The starting design was a 64-residue minibinder set against a DUF4367 domain-containing protein from Eubacteriales.

Target sequence: MVLMTTLSLPIALAQQGTAIGLPSPIFEATAEEAAKASGTFGAKLPEGAMDISYSYIKGKDRPVIFQVIFTWEEAKCSIRVFKGTQIEDLSGMFYPWAYDEEITIGVYPSHVMYNEGEVGVVIWYDEHNELVYNASIEGDVTLEKLMDLAIVNTK

Starting binder: QKKIYFPGLSEEAFEKVLKKHGFSVDDFEVEFKDKIIIRSMRKVKLDKKTKKSLVEDLADNMKN

A model of the two together, with the target as the first chain:
Amino acid sequence: MVLMTTLSLPIALAQQGTAIGLPSPIFEATAEEAAKASGTFGAKLPEGAMDISYSYIKGKDRPVIFQVIFTWEEAKCSIRVFKGTQIEDLSGMFYPWAYDEEITIGVYPSHVMYNEGEVGVVIWYDEHNELVYNASIEGDVTLEKLMDLAIVNTK
Amino acid sequence: QKKIYFPGLSEEAFEKVLKKHGFSVDDFEVEFKDKIIIRSMRKVKLDKKTKKSLVEDLADNMKN
């Protein structure tokens, strides 16, 4: 008697990258599942975050990325967290930036890029935990709003 | 020269921490907008240990 185990191949929902064209599958998850899959602690959200959705992103030759998408201050926001040893932009936001500056936020090496009122990204690197954070705002972005997303996740 | 941002650090806490470490605001090139920004520390000669200790203490005082 032969037992055959058939694997159902899940159809990965792949979003083709805007610059390179290689899809990265995104998996809807709970916060705990996404943190576990990415090997991170996930992310904290600012007060007033709404429409919260967690996922993780598995790409070729990349760390697994924790992702949370939410509405905050009437804008679409995301926070991505992944293992790393340096600042790295995995935000998926590819724009010519009017403001683009390497900075430090508290003790964290950081990079801020934004077109005020349109879209922005702040990246910081937690050297102690070897975690890289990318926070994005699509909408009425200001430097202050980007810093507010960073501060809830820095200590 | 990179800017150092201290979001959530009040002007009062900034001055208090500086005084604790033997400095005043005038020892630094500083911007006061929505956030405390240190643009340069070259007005005061700081060794690496002193700079690290100061930055860590300032960062600990963010958000109250």

The binder laid its first strand along the edge of a target strand, with backbone hydrogen bonds from Lys3 and Tyr5 to the target's Thr104 and from Tyr5 to its Gly106. Just ahead of that strand, the binder's Lys2 and Lys3 formed salt bridges with the target's Glu102 and Glu101. The binder's Tyr5, Pro7 and Lys35 reached a neighboring target helix, while its Ala59 and Met62 rested on the target's Gly106.

Every structure and every effect on binding described here was computed, not measured. Each mutant was built on, and compared with, the best design so far, called the baseline.

## Mutant 1: positions 3 and 6

Lys3→Leu/Phe6→His was predicted to be very damaging, and no reliable binding pose emerged. Leucine could not keep the binder's salt bridge to the target's Glu101, and histidine put a smaller, more polar ring where Phe6 had covered the target's Gly106. Either could have been responsible.

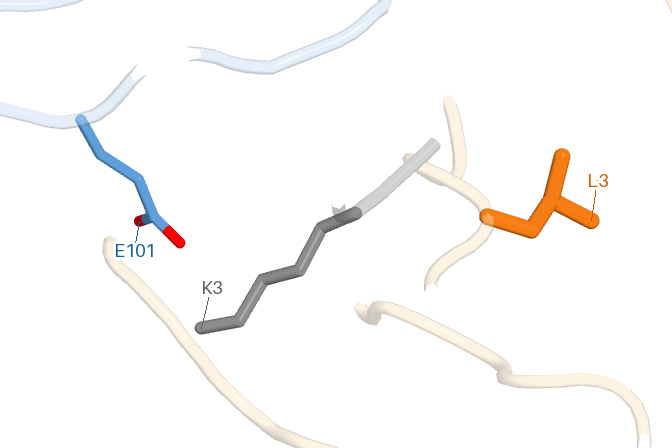
Lys3→Leu near the target's Glu101, overlaid on the earlier pose, with the old side chain gray, the new one orange and target residues blue. In every panel, a dashed line is a polar contact in that particular model; only those that persist from model to model count as bonds in the text.

## Mutant 2: positions 5, 55 and 62

Tyr5→Leu/Val55→Ser/Met62→Ser gave a large predicted loss, leaving the binder's placement uncertain. Tyr5 had hydrogen-bonded to the target's Tyr99 and nestled against its Ile103, Leu143 and Met147. Leucine lacks both that hydroxyl and that reach, while the serines removed nonpolar bulk near the target's Gly106.

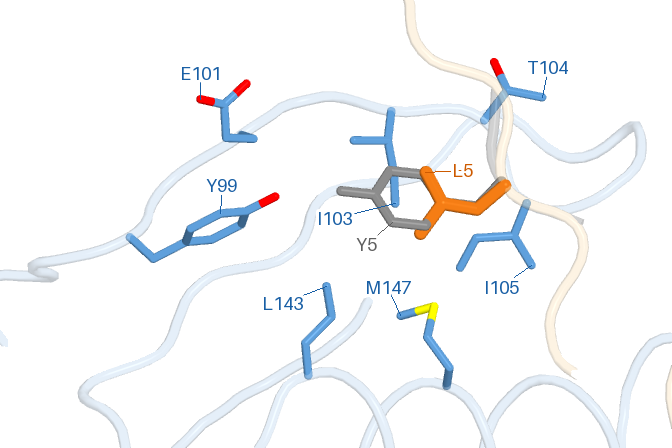
Tyr5→Leu among the target's Tyr99, Ile103, Leu143 and Met147.

## Mutant 3: positions 34 and 59

Asp34→Glu/Ala59→Lys was computed to be strongly unfavorable, with no dependable pose. Glutamate preserved a negative charge that had already sat close to the target's Glu144. The binder's Ala59 had fitted against the target's Gly106, where a long, charged lysine may have lacked room.

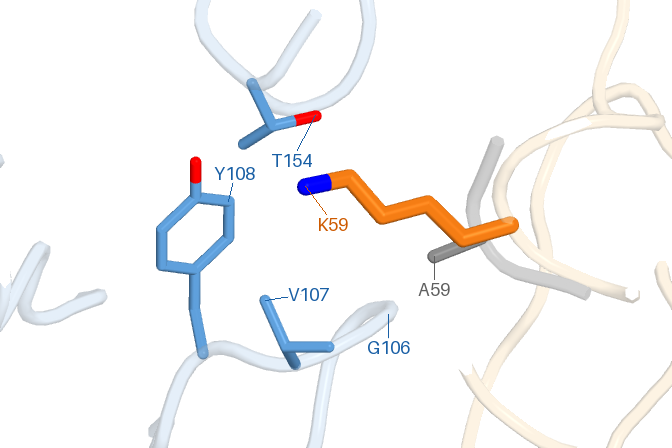
Ala59→Lys beside the target's Gly106, Val107, Tyr108 and Thr154.

## Mutant 4: positions 2 and 4

Lys2→Phe/Ile4→Leu was predicted to be harmful, and the complex could not be modelled with confidence. Phenylalanine gave up the charge that had paired with the target's Glu102. The binder's Ile4 had leaned on the target's Thr104, and leucine, unbranched at its β-carbon, generally suits a strand less well.

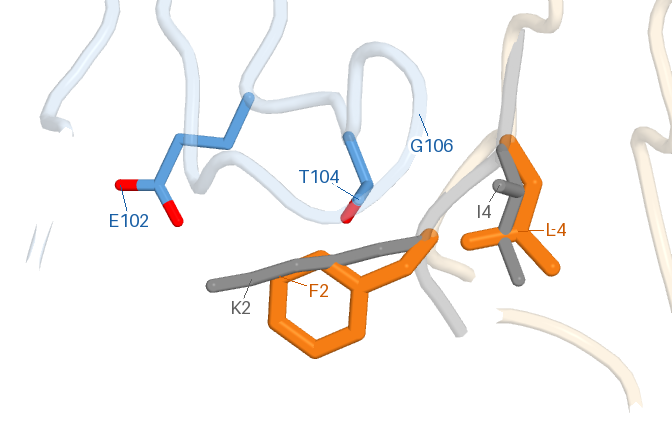
Lys2→Phe and Ile4→Leu with the target's Glu102, Thr104 and Gly106.

## Mutant 5: positions 3, 35 and 56

A predicted loss followed Lys3→Phe/Lys35→Glu/Glu56→Ala, again without a trustworthy pose. The binder's two lysines had formed salt bridges with the target's Glu101 and Asp148, so removing one charge and reversing the other probably suited this acidic surface poorly. Glu56 had only grazed the target's Val107.

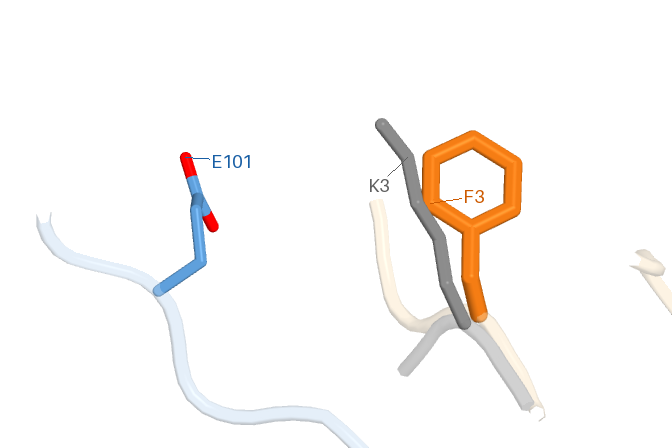
Lys3→Phe next to the target's Glu101.

## Mutant 6: positions 6 and 7

Phe6→Tyr/Pro7→Asp was predicted to be highly damaging and yielded no convincing pose. Tyrosine merely added a hydroxyl to the ring over the target's Gly106. Aspartate was the more drastic change, placing a charge where the binder's proline had tucked against the target's nonpolar Ile105 and Ile151.

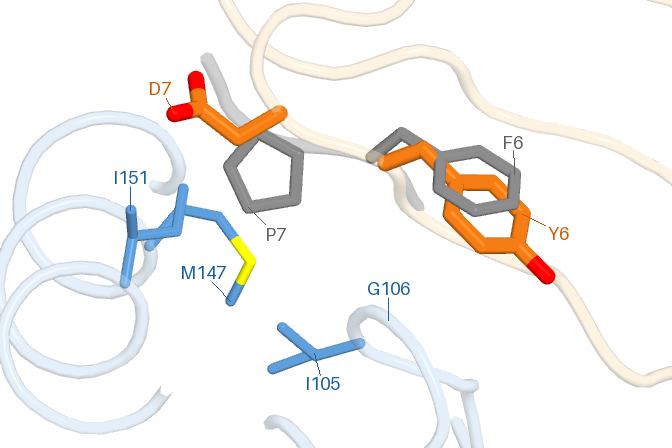
Phe6→Tyr and Pro7→Asp with the target's Ile105, Gly106, Met147 and Ile151.

## Mutant 7: positions 56 and 62

Glu56→Val/Met62→Trp came out as a large predicted loss, with the binding mode unresolved. A rigid tryptophan may have fitted badly where the binder's flexible Met62 had lain on the target's Gly106. Valine, at the fringe near the target's Val107, was also a poorer helix former than glutamate.

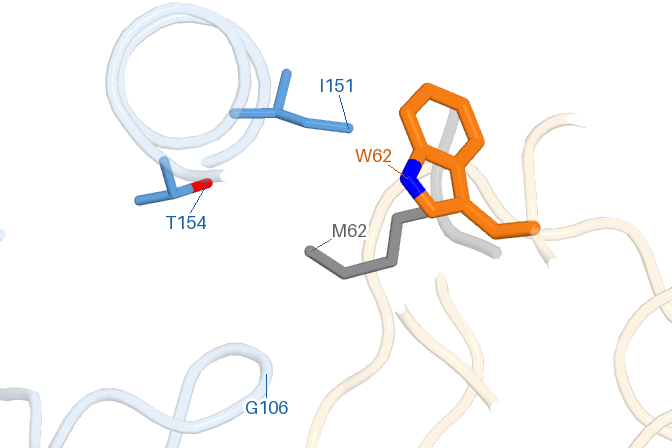
Met62→Trp, overlaid on the earlier pose, near the target's Gly106, Ile151 and Thr154.

## Mutant 8: positions 8 and 55

Gly8→Pro/Val55→Ile was computed to be very unfavorable, and no firm pose was found. The binder's Gly8 had only brushed the target's Ile151, and Val55 its Gly106 and Val107, so the contacts explained little. Proline may have forced the loop out of a shape that glycine allowed.

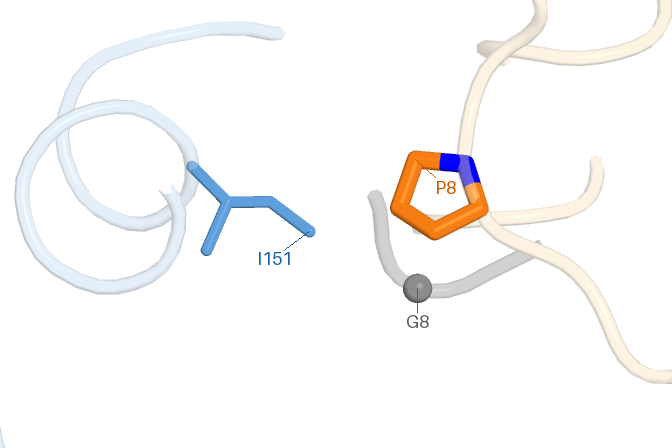
Gly8→Pro, overlaid on the earlier pose, beside the target's Ile151.

## Mutant 9: positions 40 and 63

Ser40→Arg/Lys63→Val was predicted to be advantageous and became the baseline. Neither new residue made lasting contact with the target, although Lys63 had skimmed its Ile151. Elsewhere, the binder's Lys33 settled against the target's Tyr99 and Leu143, while its Asp34 drew near the like-charged Glu116 of the target. Any benefit was presumably indirect.

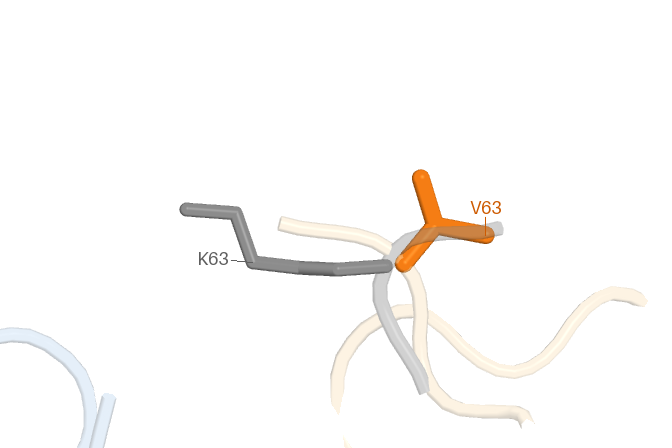
Lys63→Val, with the old binder overlaid on the new pose and no target residue near enough to draw.

## Mutant 10: positions 3, 56 and 59

Lys3→Tyr/Glu56→His/Ala59→Leu was predicted to be severely harmful, and the pose became unreliable. Once more the salt bridge to the target's Glu101 was sacrificed, and a larger residue replaced the alanine against its Gly106. Histidine took over a position that had scarcely reached the target's Val107.

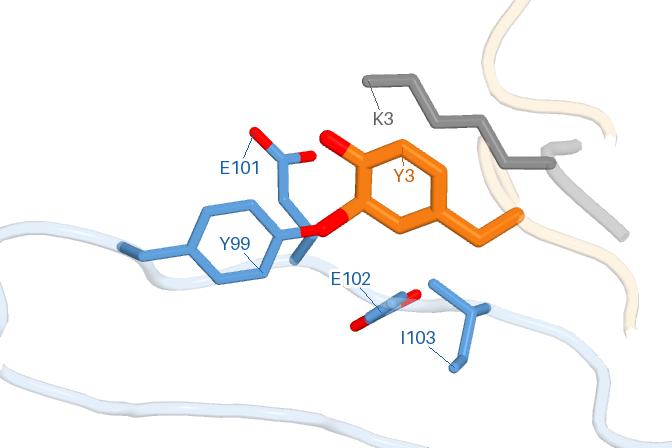
Lys3→Tyr with the target's Tyr99, Glu101, Glu102 and Ile103.

## Mutant 11: positions 39 and 49

Arg39→Met/Lys49→Ser produced a large predicted gain and was carried forward as the baseline. Neither position, in the binder's third strand and second helix respectively, held a steady target contact before or after. However, the binder's Tyr5 recovered its hydrogen bond to the target's Tyr99 and its contact with Ile103, and also met Ile105.

The binder's Lys33 left the target's Tyr99, and its Asp34 lost both the close approach to the target's Glu116 and a hydrogen bond to the backbone of Leu143. Better seating of Tyr5 may account for the gain, though how these changes caused it was unclear.

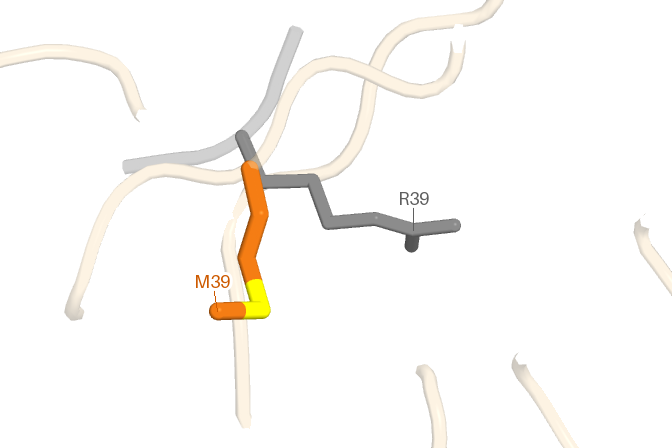
Arg39→Met, with no target residue near enough to draw.

## Mutant 12: positions 63 and 64

Val63→Ile/Asn64→Met was computed to be strongly unfavorable. Isoleucine, like valine, just skimmed the target's Ile151, but methionine traded the terminal asparagine's contact with the target's Val152 for glancing ones with Ile151 and Lys155. The binder shifted, and its Lys2 lost the salt bridge to the target's Glu102, suggesting that a change at the tail could unsettle the whole interface.

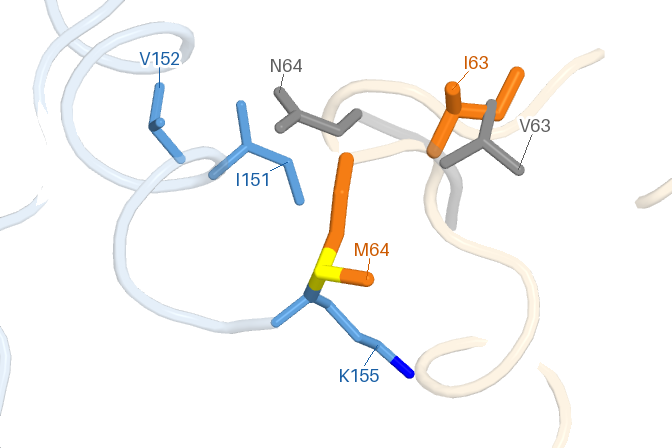
Val63→Ile and Asn64→Met near the target's Ile151, Val152 and Lys155.

## Mutant 13: positions 6 and 8

Phe6→Tyr/Gly8→Asn resulted in a predicted loss. Tyrosine still covered the target's Gly106, asparagine lightly touched its Asp148 and Ile151, and the binder's Met62 gained contact with that same Ile151. Nothing there explained the decline, though the loop may have preferred glycine's flexibility.

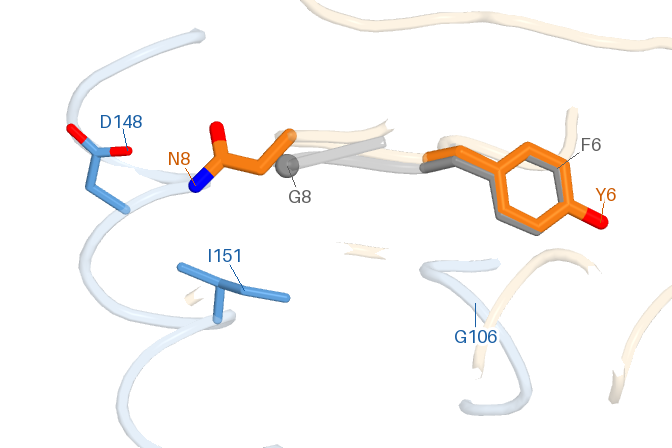
Phe6→Tyr and Gly8→Asn with the target's Gly106, Asp148 and Ile151.

## Mutant 14: positions 5 and 36

Tyr5→Trp/Ile36→Ala was predicted to be very damaging. Tryptophan kept the backbone pairing and much of the packing, but lost the hydrogen bond to the target's Tyr99 and the contact with its Ile105. Alanine fell short of the target's Leu143 and Met147, which Ile36 had covered. A new salt bridge from the binder's Lys35 to the target's Glu144 apparently could not compensate.

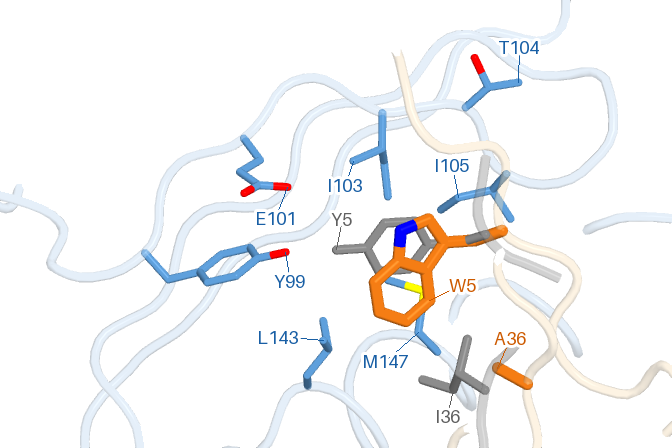
Tyr5→Trp and Ile36→Ala with the target's Tyr99, Ile103, Ile105, Leu143 and Met147.

## Mutant 15: positions 62 and 63

Met62→Ile/Val63→Thr was predicted to be harmful. Isoleucine retained the contact and backbone hydrogen bond with the target's Lys155 but exchanged its Gly106 for Ile151, while threonine lost valine's faint touch on Ile151. The binder's Lys2 and Glu56 gained packing against the target's Glu102 and Val107, so uncovering Gly106 may have been the greater cost.

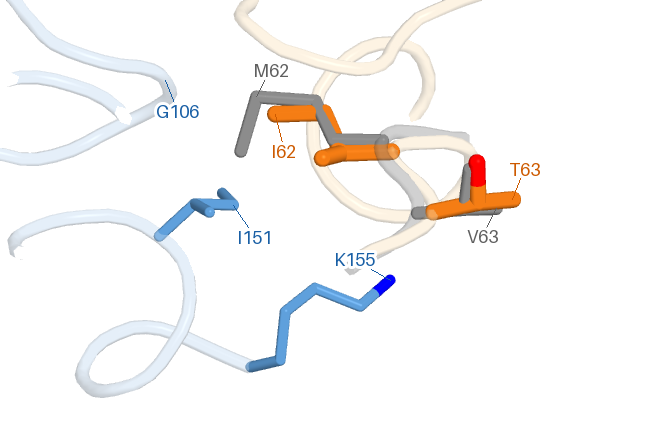
Met62→Ile and Val63→Thr near the target's Gly106, Ile151 and Lys155.

## Mutant 16: positions 36 and 62

With Ile36→Met/Met62→Tyr came a large predicted loss and no credible pose. The binder's Ile36 had pressed on the target's Leu143 and Met147, and Met62 on its Gly106 and Lys155. Both replacements offered nonpolar surface, which suggests that shape mattered at one or both sites.

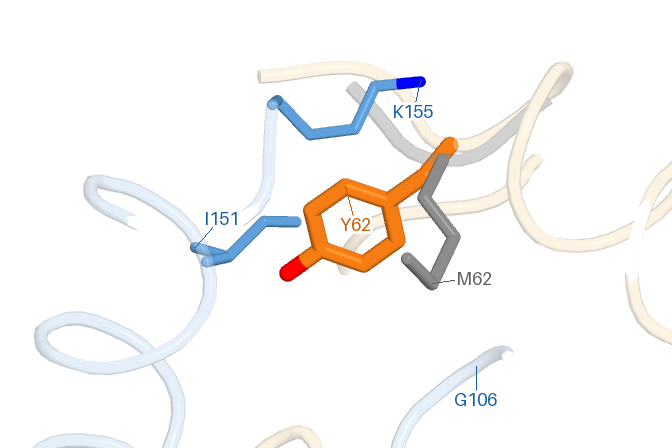
Met62→Tyr, overlaid on the earlier pose, near the target's Gly106, Ile151 and Lys155.

## Mutant 17: positions 1, 44 and 55

Gln1→Asp/Val44→Lys/Val55→Thr was predicted to be helpful and became the new baseline. The binder's loop positions 1 and 44 stayed clear of steady target contact, and threonine, similar in shape to valine, kept a light touch on the target's Gly106 and Val107. The binder's Lys2 gained packing against the target's Glu102, while its Asp60 lost a backbone hydrogen bond to the target's Lys155. These small shifts offered no clear explanation.

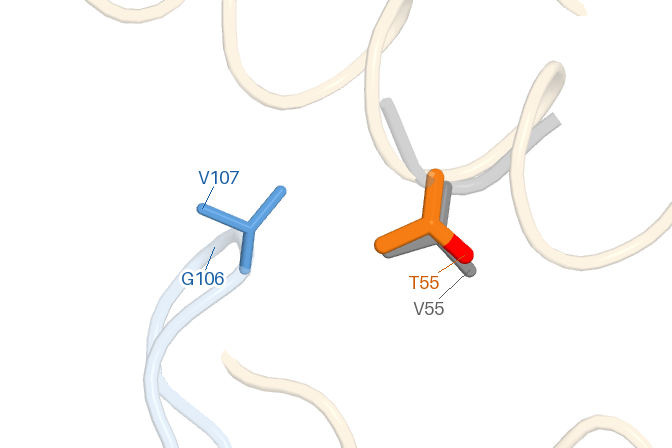
Val55→Thr beside the target's Gly106 and Val107.

## Mutant 18: positions 62 and 64

Met62→Ile/Asn64→Tyr was computed to be highly unfavorable. Isoleucine again left the target's Gly106 for its Ile151, and tyrosine spread over the target's Ile151, Thr154 and Lys155, where asparagine had rested on Lys155 alone. The pose moved, and the binder's Lys33 came off the target's Leu143. The added packing at the tail seemed to come at the expense of the overall fit.

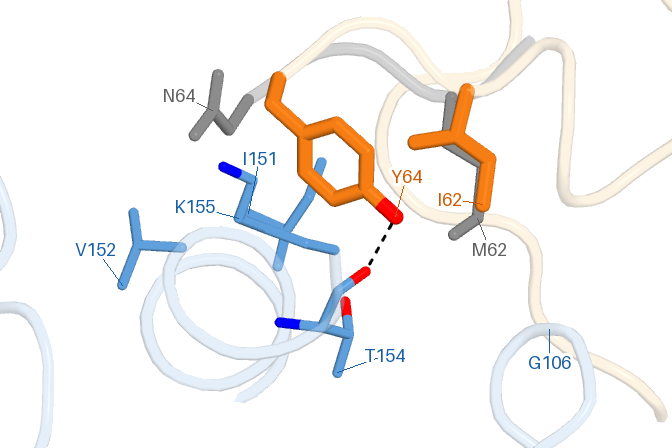
Met62→Ile and Asn64→Tyr with the target's Gly106, Ile151, Val152, Thr154 and Lys155.

## What the target wants

The best design overall was mutant 17, which carried Gln1→Asp/Arg39→Met/Ser40→Arg/Val44→Lys/Lys49→Ser/Val55→Thr/Lys63→Val. It represented a large predicted gain over the start, with a confidently modelled interface.

Final binder: DKKIYFPGLSEEAFEKVLKKHGFSVDDFEVEFKDKIIIMRMRKKKLDKSTKKSLTEDLADNMVN

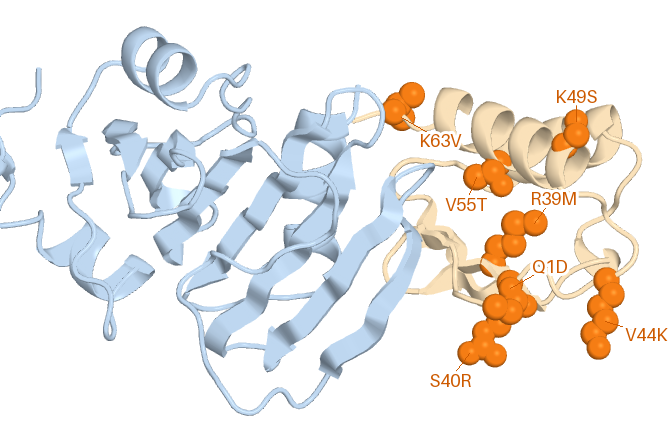
The final complex, with the target pale blue, the binder pale orange and side chains that differ from the start as orange spheres.

All the retained changes lay outside the interface or at its fringe. Because changes always came in groups, the preferences at individual positions remain inferences.

The predictions favored a binder strand paired with the target's Thr104 and Gly106, anchored by a tyrosine at position 5 that bonded to the target's Tyr99 and filled the space among its Ile103, Ile105, Leu143 and Met147. Around it, they favored the binder's nonpolar Pro7 and Ile36 against the target helix, Ile4 on the target's Thr104, and lysines at positions 2 and 3 opposite the target's Glu102 and Glu101.

Over the target's Gly106, the preferred binder residues were an aromatic Phe6, a small Ala59 and a flexible Met62, with Gly8 kept in the nearby loop and Asn64 against the target's Lys155. The predictions argued against removing the lysine charges, putting charge into the nonpolar patch, resizing Tyr5 or Ile36, replacing Met62, and adding bulk at positions 59 or 64.